# Reshaping a nanobody against a pyridoxamine 5'-phosphate oxidase-like protein

A tryptophan on a β-strand marks the site where this nanobody meets its target, a pyridoxamine 5'-phosphate oxidase N-terminal domain-containing protein. Nearby lie two glutamates, an arginine and a loop rich in glycine and proline.

Target sequence: MASWQEFEKEIPDLAARVVASMGKGRHKTMATLRADGSPRISGTEVEFKDGEVWIGSMPGAVKALDLRRDGRVAIHSPSDDPDDANPGAWSGDAKLSGRAVEVDDAAVLQAYGGPPGQEFHLFRIDVSEVVFTRVDEEGEHLVVDMWHEGRGRRVVRRK

Starting nanobody: QVQLVESGGGLVRPGGSLRLSCAASGSDTNLNVMGWYRQAPGKQRELVARISSDGSTDYADSVKGRFTISRDNAKNAVYLQMNSLKPEDTAVYYCNAIKSYSSIFGYWGQGTQVTVSS

Predicted structure:
């Protein structure tokens, strides 16, 4: 596992594309694991701040209980469709996966939370995989720009 | 990422006025609600005033009629005009912004000190 900051320092241009893709909308799609190991999909806010990736949830939310039990997590940027007439203009999409670690320091919670007095769970995500997907300028190939911890950056073109 | 910077705090006599300003910058500044909270020594941070992007306002009872909040959506800035200041208004004033009322995350400034000396 790498911190987001470590990944960002290693591959800053890929990190910037991922942050931009995640910022296209307020809600991202998150995958967590149920107690029996089956997948759960939920909407989540994601914040890139102070060199880290953060997710938060209301107290007792099922997605937070999932992450407390098993921190494995994946997040996809907000969905949009390429324009079939101009696929090369698509801004692309991004995803990341890794492990969520809960933060319960009161000063940190106060610094990141919304309305005062509202309790919430806060998790920092350490990453093992980061992917940005786009269409090439010619509109002919899907370009998958990926990083895996321990294997480094790879770019794959698909037709 | 959103960064908030406050200004305009200071020392003022009872009955005086101050104007606080807060500017938001960063890559994602679609901020539906902006406002001011304050925290006196030994007390919890409390709402002073907030304003949504459509101009709707909400004030703490203790400041109604004395304080006026306003915003400039084009600049992503919020302002607090504080008139008829009282020693009880002494606190650190924090700018706050959220993307919606349902948001988990909020953005906070570092705070600006307002002192009303009796």
């Amino acid at each position: 596992m790498a911190s987001w900051q470590e990944f960002e320092k290693e591959i800053p241009d890929l990190a910037a594309r991922v942050v931009a893709s995640m910022g296209k909308g307020r809600h991202k799609t998150m995958a967590t694991l149920r107690a029996d190991g089956s997948p759960r999909i939920s909407g989540t806010e994601v914040e890139f701040k102070d060199g880290e990736v953060w997710i938060g949830s209301m107290p007792g939310a099922v997605k937070a209980l999932d992450l407390r039990r098993d921190g494995r997590v994946a997040i996809h940027s907000p969905s949009d469709d390429p324009d079939d007439a101009n696929p090369g203009a698509w801004s692309g999409d991004a995803k990341l996966s890794g492990r969520a670690v809960e933060v319960d320091d009161a000063a940190v919670l106060q610094a990141y939370g919304g309305p005062p007095g509202q309790e919430f769970h806060l998790f920092r995500i350490d990453v093992s995989e980061v992917v940005f997907t786009r269409v090439d300028e010619e509109g002919e190939h899907l370009v998958v720009d990926m990083w895996h911890e321990g294997r480094g950056r790879r770019v794959v073109r698909r037709k | 990422q959103v960064q908030l910077v406050e200004s305009g705090g200071g020392l003022v006599r009872p009955g005086g006025s101050l104007r606080l300003s807060c500017a938001a910058s960063g890559s994602d500044t679609n901020l539906n609600v902006m406002g001011w909270y304050r925290q006196a020594p030994g007390k919890q941070r409390e709402l002073v005033a907030r304003i949504s992007s459509d101009g709707s306002t909400d004030y703490a009872d203790s400041v109604k009629g004395r304080f006026t909040i306003s915003r400039d959506n084009a600049k992503n800035a919020v302002y607090l005009q504080m008139n008829s200041l009282k020693p009880e208004d002494t606190a650190v004033y924090y700018c706050n912004a959220i993307k919606s009322y349902s948001s988990i995350f909020g953005y906070w400034g570092q705070g600006t000190q307002v002192t009303v000396s009796s």

Every structure and binding outcome here is predicted by computer, and none is measured. Numbering runs sequentially along each chain and follows no antibody scheme.

The binder engages mainly through its third hypervariable loop, CDR3. All replacements are in the binder, and each mutant is built on and compared with the reference, the best design so far.

## 1. Asn96Pro/Phe105Glu

In CDR3, Asn96 grazes target Gly114, while Phe105 rests against target Glu45, Glu47, Trp54, Ile55 and Leu122. As a result of these replacements, much predicted affinity is lost. No reliable pose emerges. A carboxylate between two target glutamates is probably repelled, though proline may also distort the loop's base.

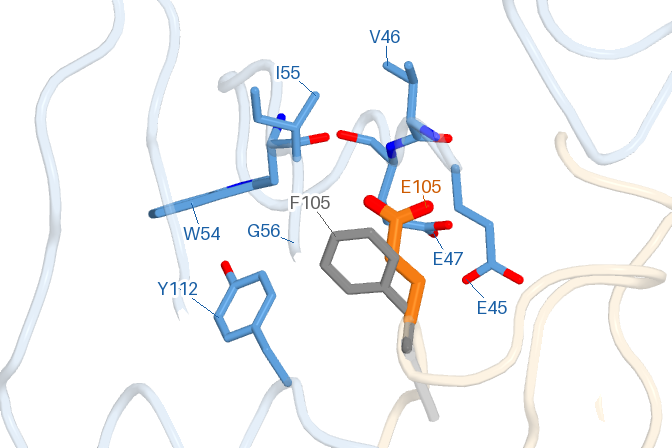
Phe105Glu overlaid on the reference pose (old side chain gray, new orange), with target Glu45, Glu47 and Trp54 in blue. Each close-up shows one of several predicted models, with close polar atoms joined by dashes; the text goes by what most predictions agree on, which may be fewer bonds.

## 2. Ser103Gln/Phe105Asp

Binder Ser103 hydrogen-bonds to target Glu45, and binder Phe105 occupies the pocket by the tryptophan. Computed affinity following this pair turns out far lower. The binder finds no convincing placement. An acid again seems unsuited to the pocket, but the glutamine's share is unknown.

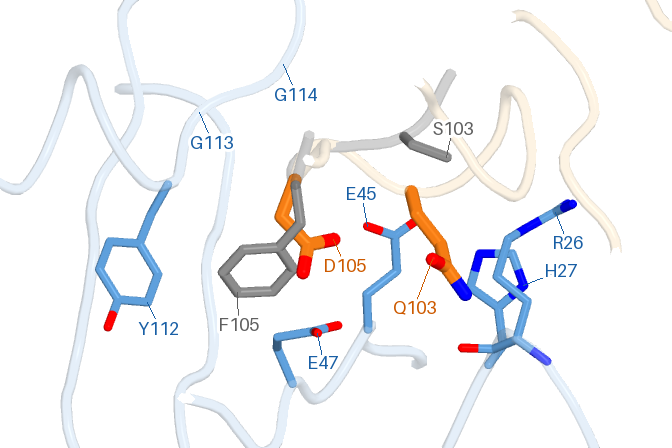
Ser103Gln/Phe105Asp overlaid on the reference pose, near target Arg26, Glu45 and Glu47.

## 3. Ser100Phe

Ser100 in CDR3 only brushes target Arg26. With Ser100Phe, the binder's modelled hold is essentially unchanged. The ring leans on that arginine, which also gains a hydrogen bond from the backbone of binder Tyr101, but binder Ile104 loses its backbone bond to target Glu45. These changes may cancel, and serine stays.

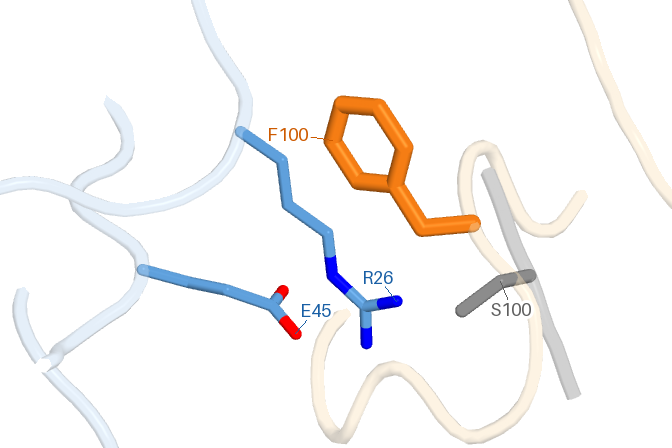
Ser100Phe beside target Arg26 and Glu45.

## 4. Phe105Tyr/Gly106Tyr

Binder Phe105 fills the pocket, and its neighbour Gly106 forms backbone-to-backbone hydrogen bonds with target Tyr112 and Gly113. This mutant is one to drop, predicted to bind far worse. It has no dependable pose. Either the added hydroxyl or a ring in place of glycine could crowd the interface.

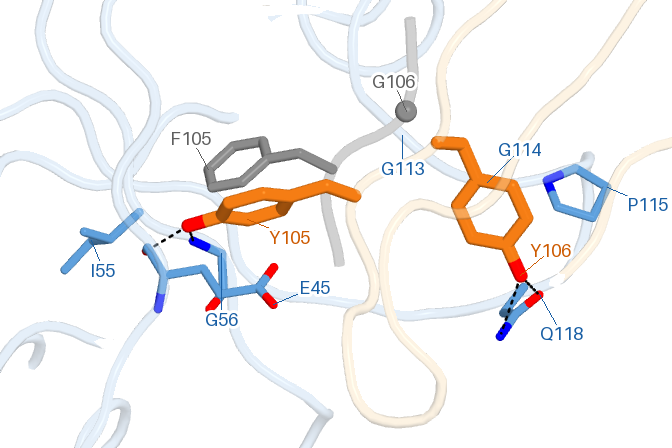
Phe105Tyr/Gly106Tyr among target Glu45, Ile55, Gly113 and Pro115.

## 5. Ser102Glu

Ser102 in CDR3 makes only glancing contact with target Glu45. In simulations of the complex, the mutant binds about as favorably as the reference, which is retained. The new glutamate finds no lasting partner, suggesting that it faces solvent.

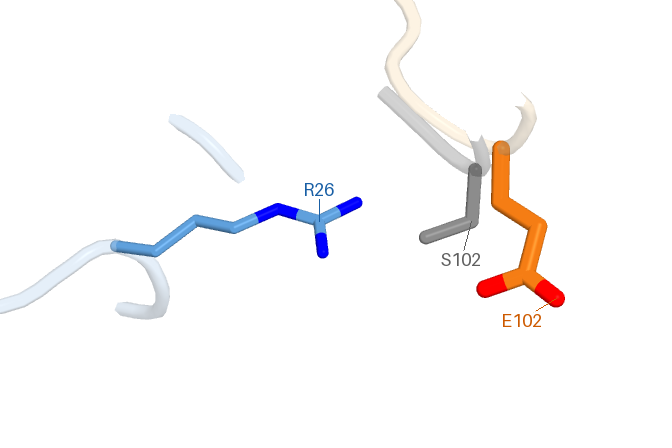
Ser102Glu with target Arg26.

## 6. Asp28Thr/Lys99Asp

Asp28 in CDR1 skims target Gly23, and Lys99 in CDR3 lies against target Arg26. As a result of the two replacements, expected affinity falls steeply. No trustworthy pose remains. Reversing the lysine's charge near an acidic site is a plausible cause, although the threonine may contribute.

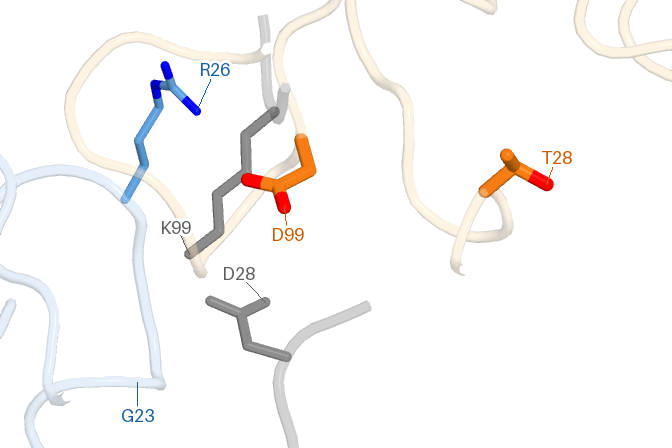
Asp28Thr/Lys99Asp with target Gly23 and Arg26.

## 7. Ile98Gln/Tyr101Lys

Within CDR3, Ile98 scarcely reaches target Gly114, and Tyr101 has no persistent contact. Predicted affinity following these replacements turns out higher, and the mutant becomes the reference.

Binder Gln98 hydrogen-bonds to target Gln118, while the new lysine stays unengaged. The binder's framework residues Tyr37 and Trp108 gain packing against target Pro115, though its Ile104 loses a backbone bond to target Gly114. An amide offers polar pairing that isoleucine cannot, which may explain the gain, but neither replacement is tested alone.

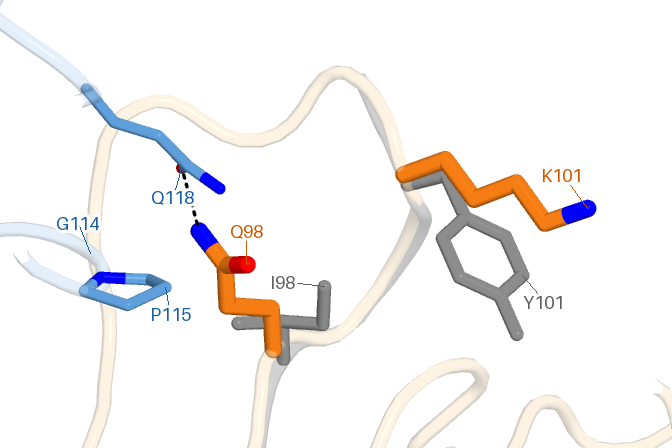
Ile98Gln/Tyr101Lys with target Gly114, Pro115 and Gln118.

## 8. Asn96Gly/Gly106Leu

Binder Asn96 lightly touches target Gly113 and Pro115, and binder Gly106 pairs with the backbone of target Tyr112 and Gly113. With these replacements, the modelled hold loosens greatly.

Binder Gly96 makes no stable contact, and the leucine presses on target Gly114 and Pro115 in place of the backbone pairing. Binder Gln98 and Trp108 also lose hydrogen bonds, although Ser103 and Ile104 in CDR3 gain some. A side chain at position 106 probably disturbs the close fit against the target loop, but the effect of Asn96Gly cannot be separated.

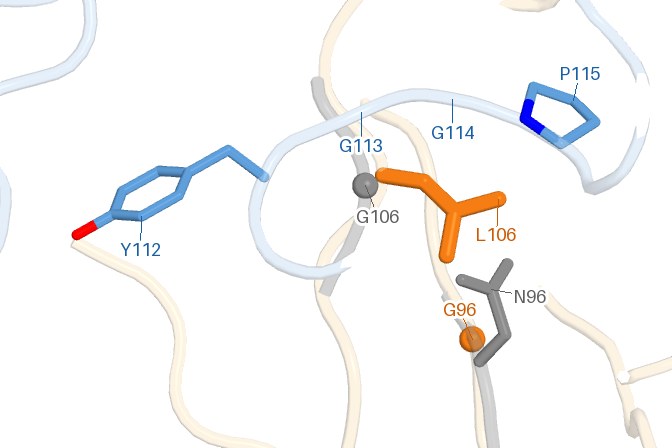
Asn96Gly/Gly106Leu along target Tyr112, Gly113, Gly114 and Pro115.

## 9. Ile104Val

Binder Ile104 nestles against target Gly56, Ser57, Met58 and Phe120, and its backbone bonds to target Glu45. The mutant is a keeper, computed to bind better, and is the new reference. Valine preserves these contacts, and binder Lys99 gains a salt bridge to target Glu47. The smaller branched side chain may let CDR3 settle more comfortably.

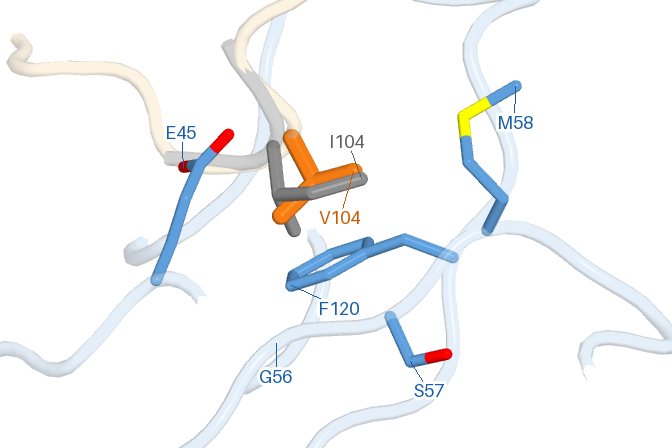
Ile104Val against target Glu45, Gly56, Ser57, Met58 and Phe120.

## 10. Ser103Asn

In this reference, binder Ser103 just grazes target Glu45 and Gln118. In simulations, the mutant binds far less favorably than the reference. Asparagine packs against and hydrogen-bonds to target Glu45, but binder Val104 loses its backbone bond to that glutamate, and binder Phe105 its packing there. The larger side chain seems to win its contact at its neighbours' expense.

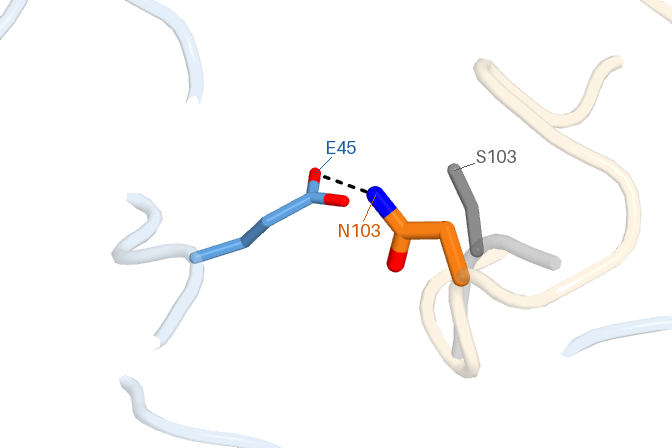
Ser103Asn beside target Glu45.

## 11. Asn32Tyr/Thr57Ile/Asp58Glu

Asn32 in CDR1, and Thr57 and Asp58 in CDR2, have no sustained contact with the target. As a result of replacing them, predicted affinity is gained, and all three changes enter the reference. The new residues also stay clear of the target, while binder Lys99 and Phe105 lose packing against target Arg26 and Val46, respectively. The contacts do not explain the improvement.

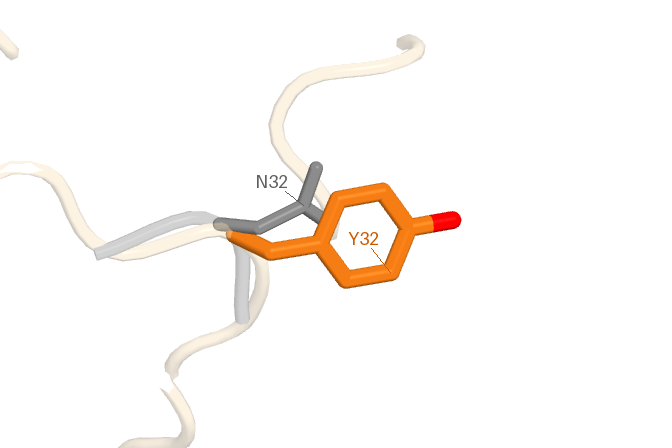
Asn32Tyr, with no target residue near enough to draw.

## 12. Ser100Phe

Binder Ser100 now both hydrogen-bonds to and rests on target Arg26. Computed affinity following Ser100Phe turns out about the same, so the reference stands. The ring contacts target Arg26 and Glu45, and binder Gln1 reaches target Lys49. Added packing may offset the lost hydrogen bond.

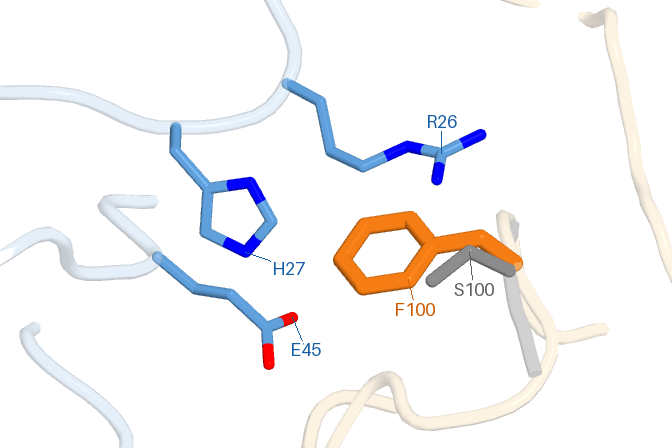
Ser100Phe near target Arg26, His27 and Glu45.

## 13. Phe105Tyr

Binder Phe105 sits among target Glu45, Glu47, Trp54, Ile55, Gly56 and Leu122. With Phe105Tyr, the predicted hold loosens sharply. Tyrosine hydrogen-bonds to the backbone of target Glu45, Trp54 and Gly56, yet stops packing against target Trp54 and Leu122. This mutant isolates a single hydroxyl, whose bonds apparently cannot repay the cost of burying a polar group and disturbing the ring's fit.

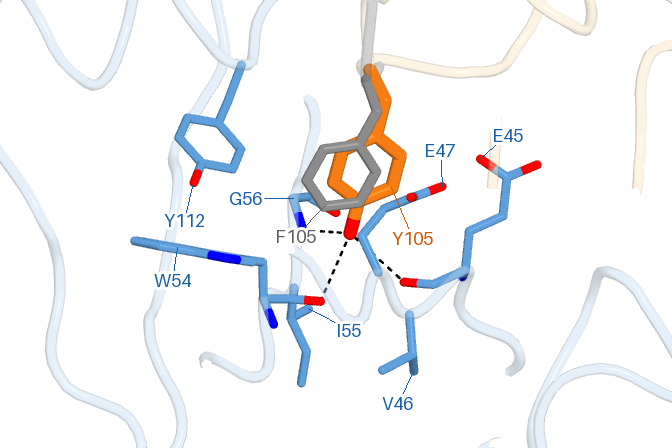
Phe105Tyr among target Glu45, Glu47, Trp54 and Gly56.

## 14. Ser103Arg/Tyr107Trp

Binder Ser103 hydrogen-bonds to target Glu45, while Tyr107 in CDR3 bonds to and lies against target Glu47. The mutant is dropped, as it is expected to bind far worse. Its placement is uncertain. Arginine may be too bulky despite its complementary charge, and tryptophan lacks tyrosine's hydroxyl, so either could be responsible.

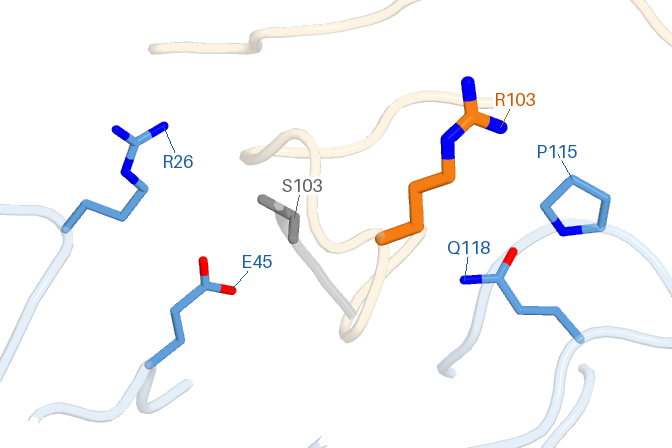
Ser103Arg with target Arg26, Glu45, Pro115 and Gln118.

## 15. Val104Ile/Phe105Pro

Binder Val104 covers the patch around target Met58 and Phe120, with binder Phe105 in the adjoining pocket. In simulations, this mutant binds much less favorably than the reference. No credible pose forms. Earlier designs dock with isoleucine, so the likelier cause is proline, which removes the aromatic ring and constrains the backbone.

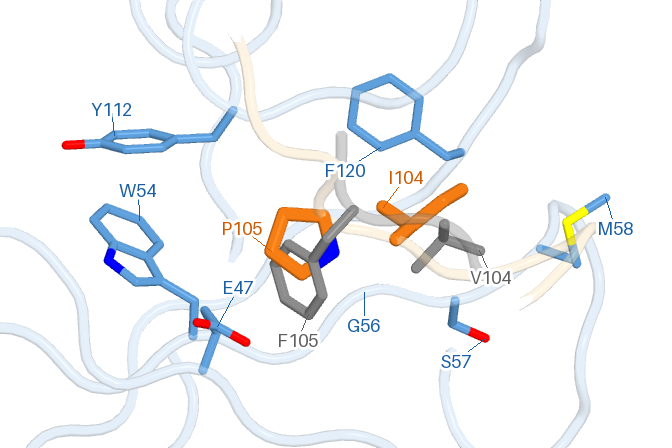
Val104Ile/Phe105Pro near target Trp54, Met58 and Phe120.

## 16. Asn96Ser/Phe105Trp

Binder Asn96 now rests on target Pro115, and binder Phe105 retains its pocket contacts. As a result of these replacements, modelled affinity is greatly reduced. Serine loses the proline contact, while tryptophan keeps the pocket contacts and adds target Tyr112. Binder Ser100 loses packing against target Arg26, and binder Trp108 its bond to the backbone of target Gln110. The larger ring may shift the loop, though the serine could also matter.

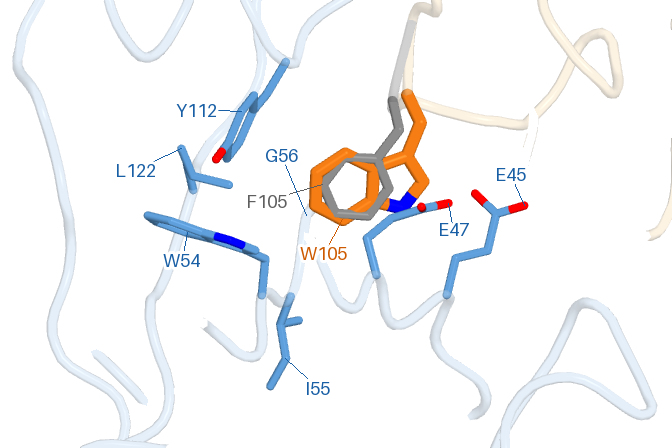
Phe105Trp among target Glu45, Glu47, Trp54, Tyr112 and Leu122.

## What the target wants

The best design is mutant 11, which carries Asn32Tyr/Thr57Ile/Asp58Glu/Ile98Gln/Tyr101Lys/Ile104Val. It is predicted to bind far better than the start, with a confidently modelled interface.

Final sequence: QVQLVESGGGLVRPGGSLRLSCAASGSDTNLYVMGWYRQAPGKQRELVARISSDGSIEYADSVKGRFTISRDNAKNAVYLQMNSLKPEDTAVYYCNAQKSKSSVFGYWGQGTQVTVSS

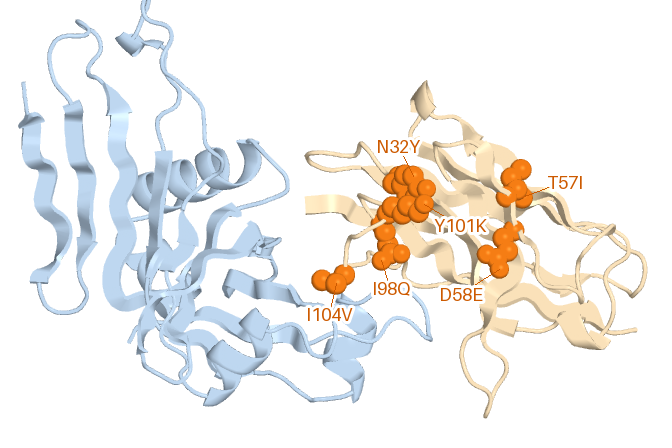
The final complex, with the target pale blue, the binder pale orange and side chains that differ from the start as orange spheres.

The predictions favor a closely fitted CDR3 core: valine at 104 against target Met58 and Phe120, phenylalanine at 105 beside target Trp54 and Leu122, and glycine at 106 for backbone pairing.

Around this core they favor polar partners, with binder Gln98 meeting target Gln118, binder Ser103 meeting target Glu45, and binder Lys99 and Tyr107 meeting target Glu47. The binder's Tyr37, Asn96 and Trp108 cover target Pro115. Binder positions 100 and 102 tolerate the replacements tried, and changes away from the interface can help.

The predictions argue against a hydroxyl on the ring at 105 and extra bulk at 103, even when new hydrogen bonds appear. On the evidence of combined replacements only, they also discourage acids at 99 or 105, proline or tryptophan at 105, and large side chains at 106.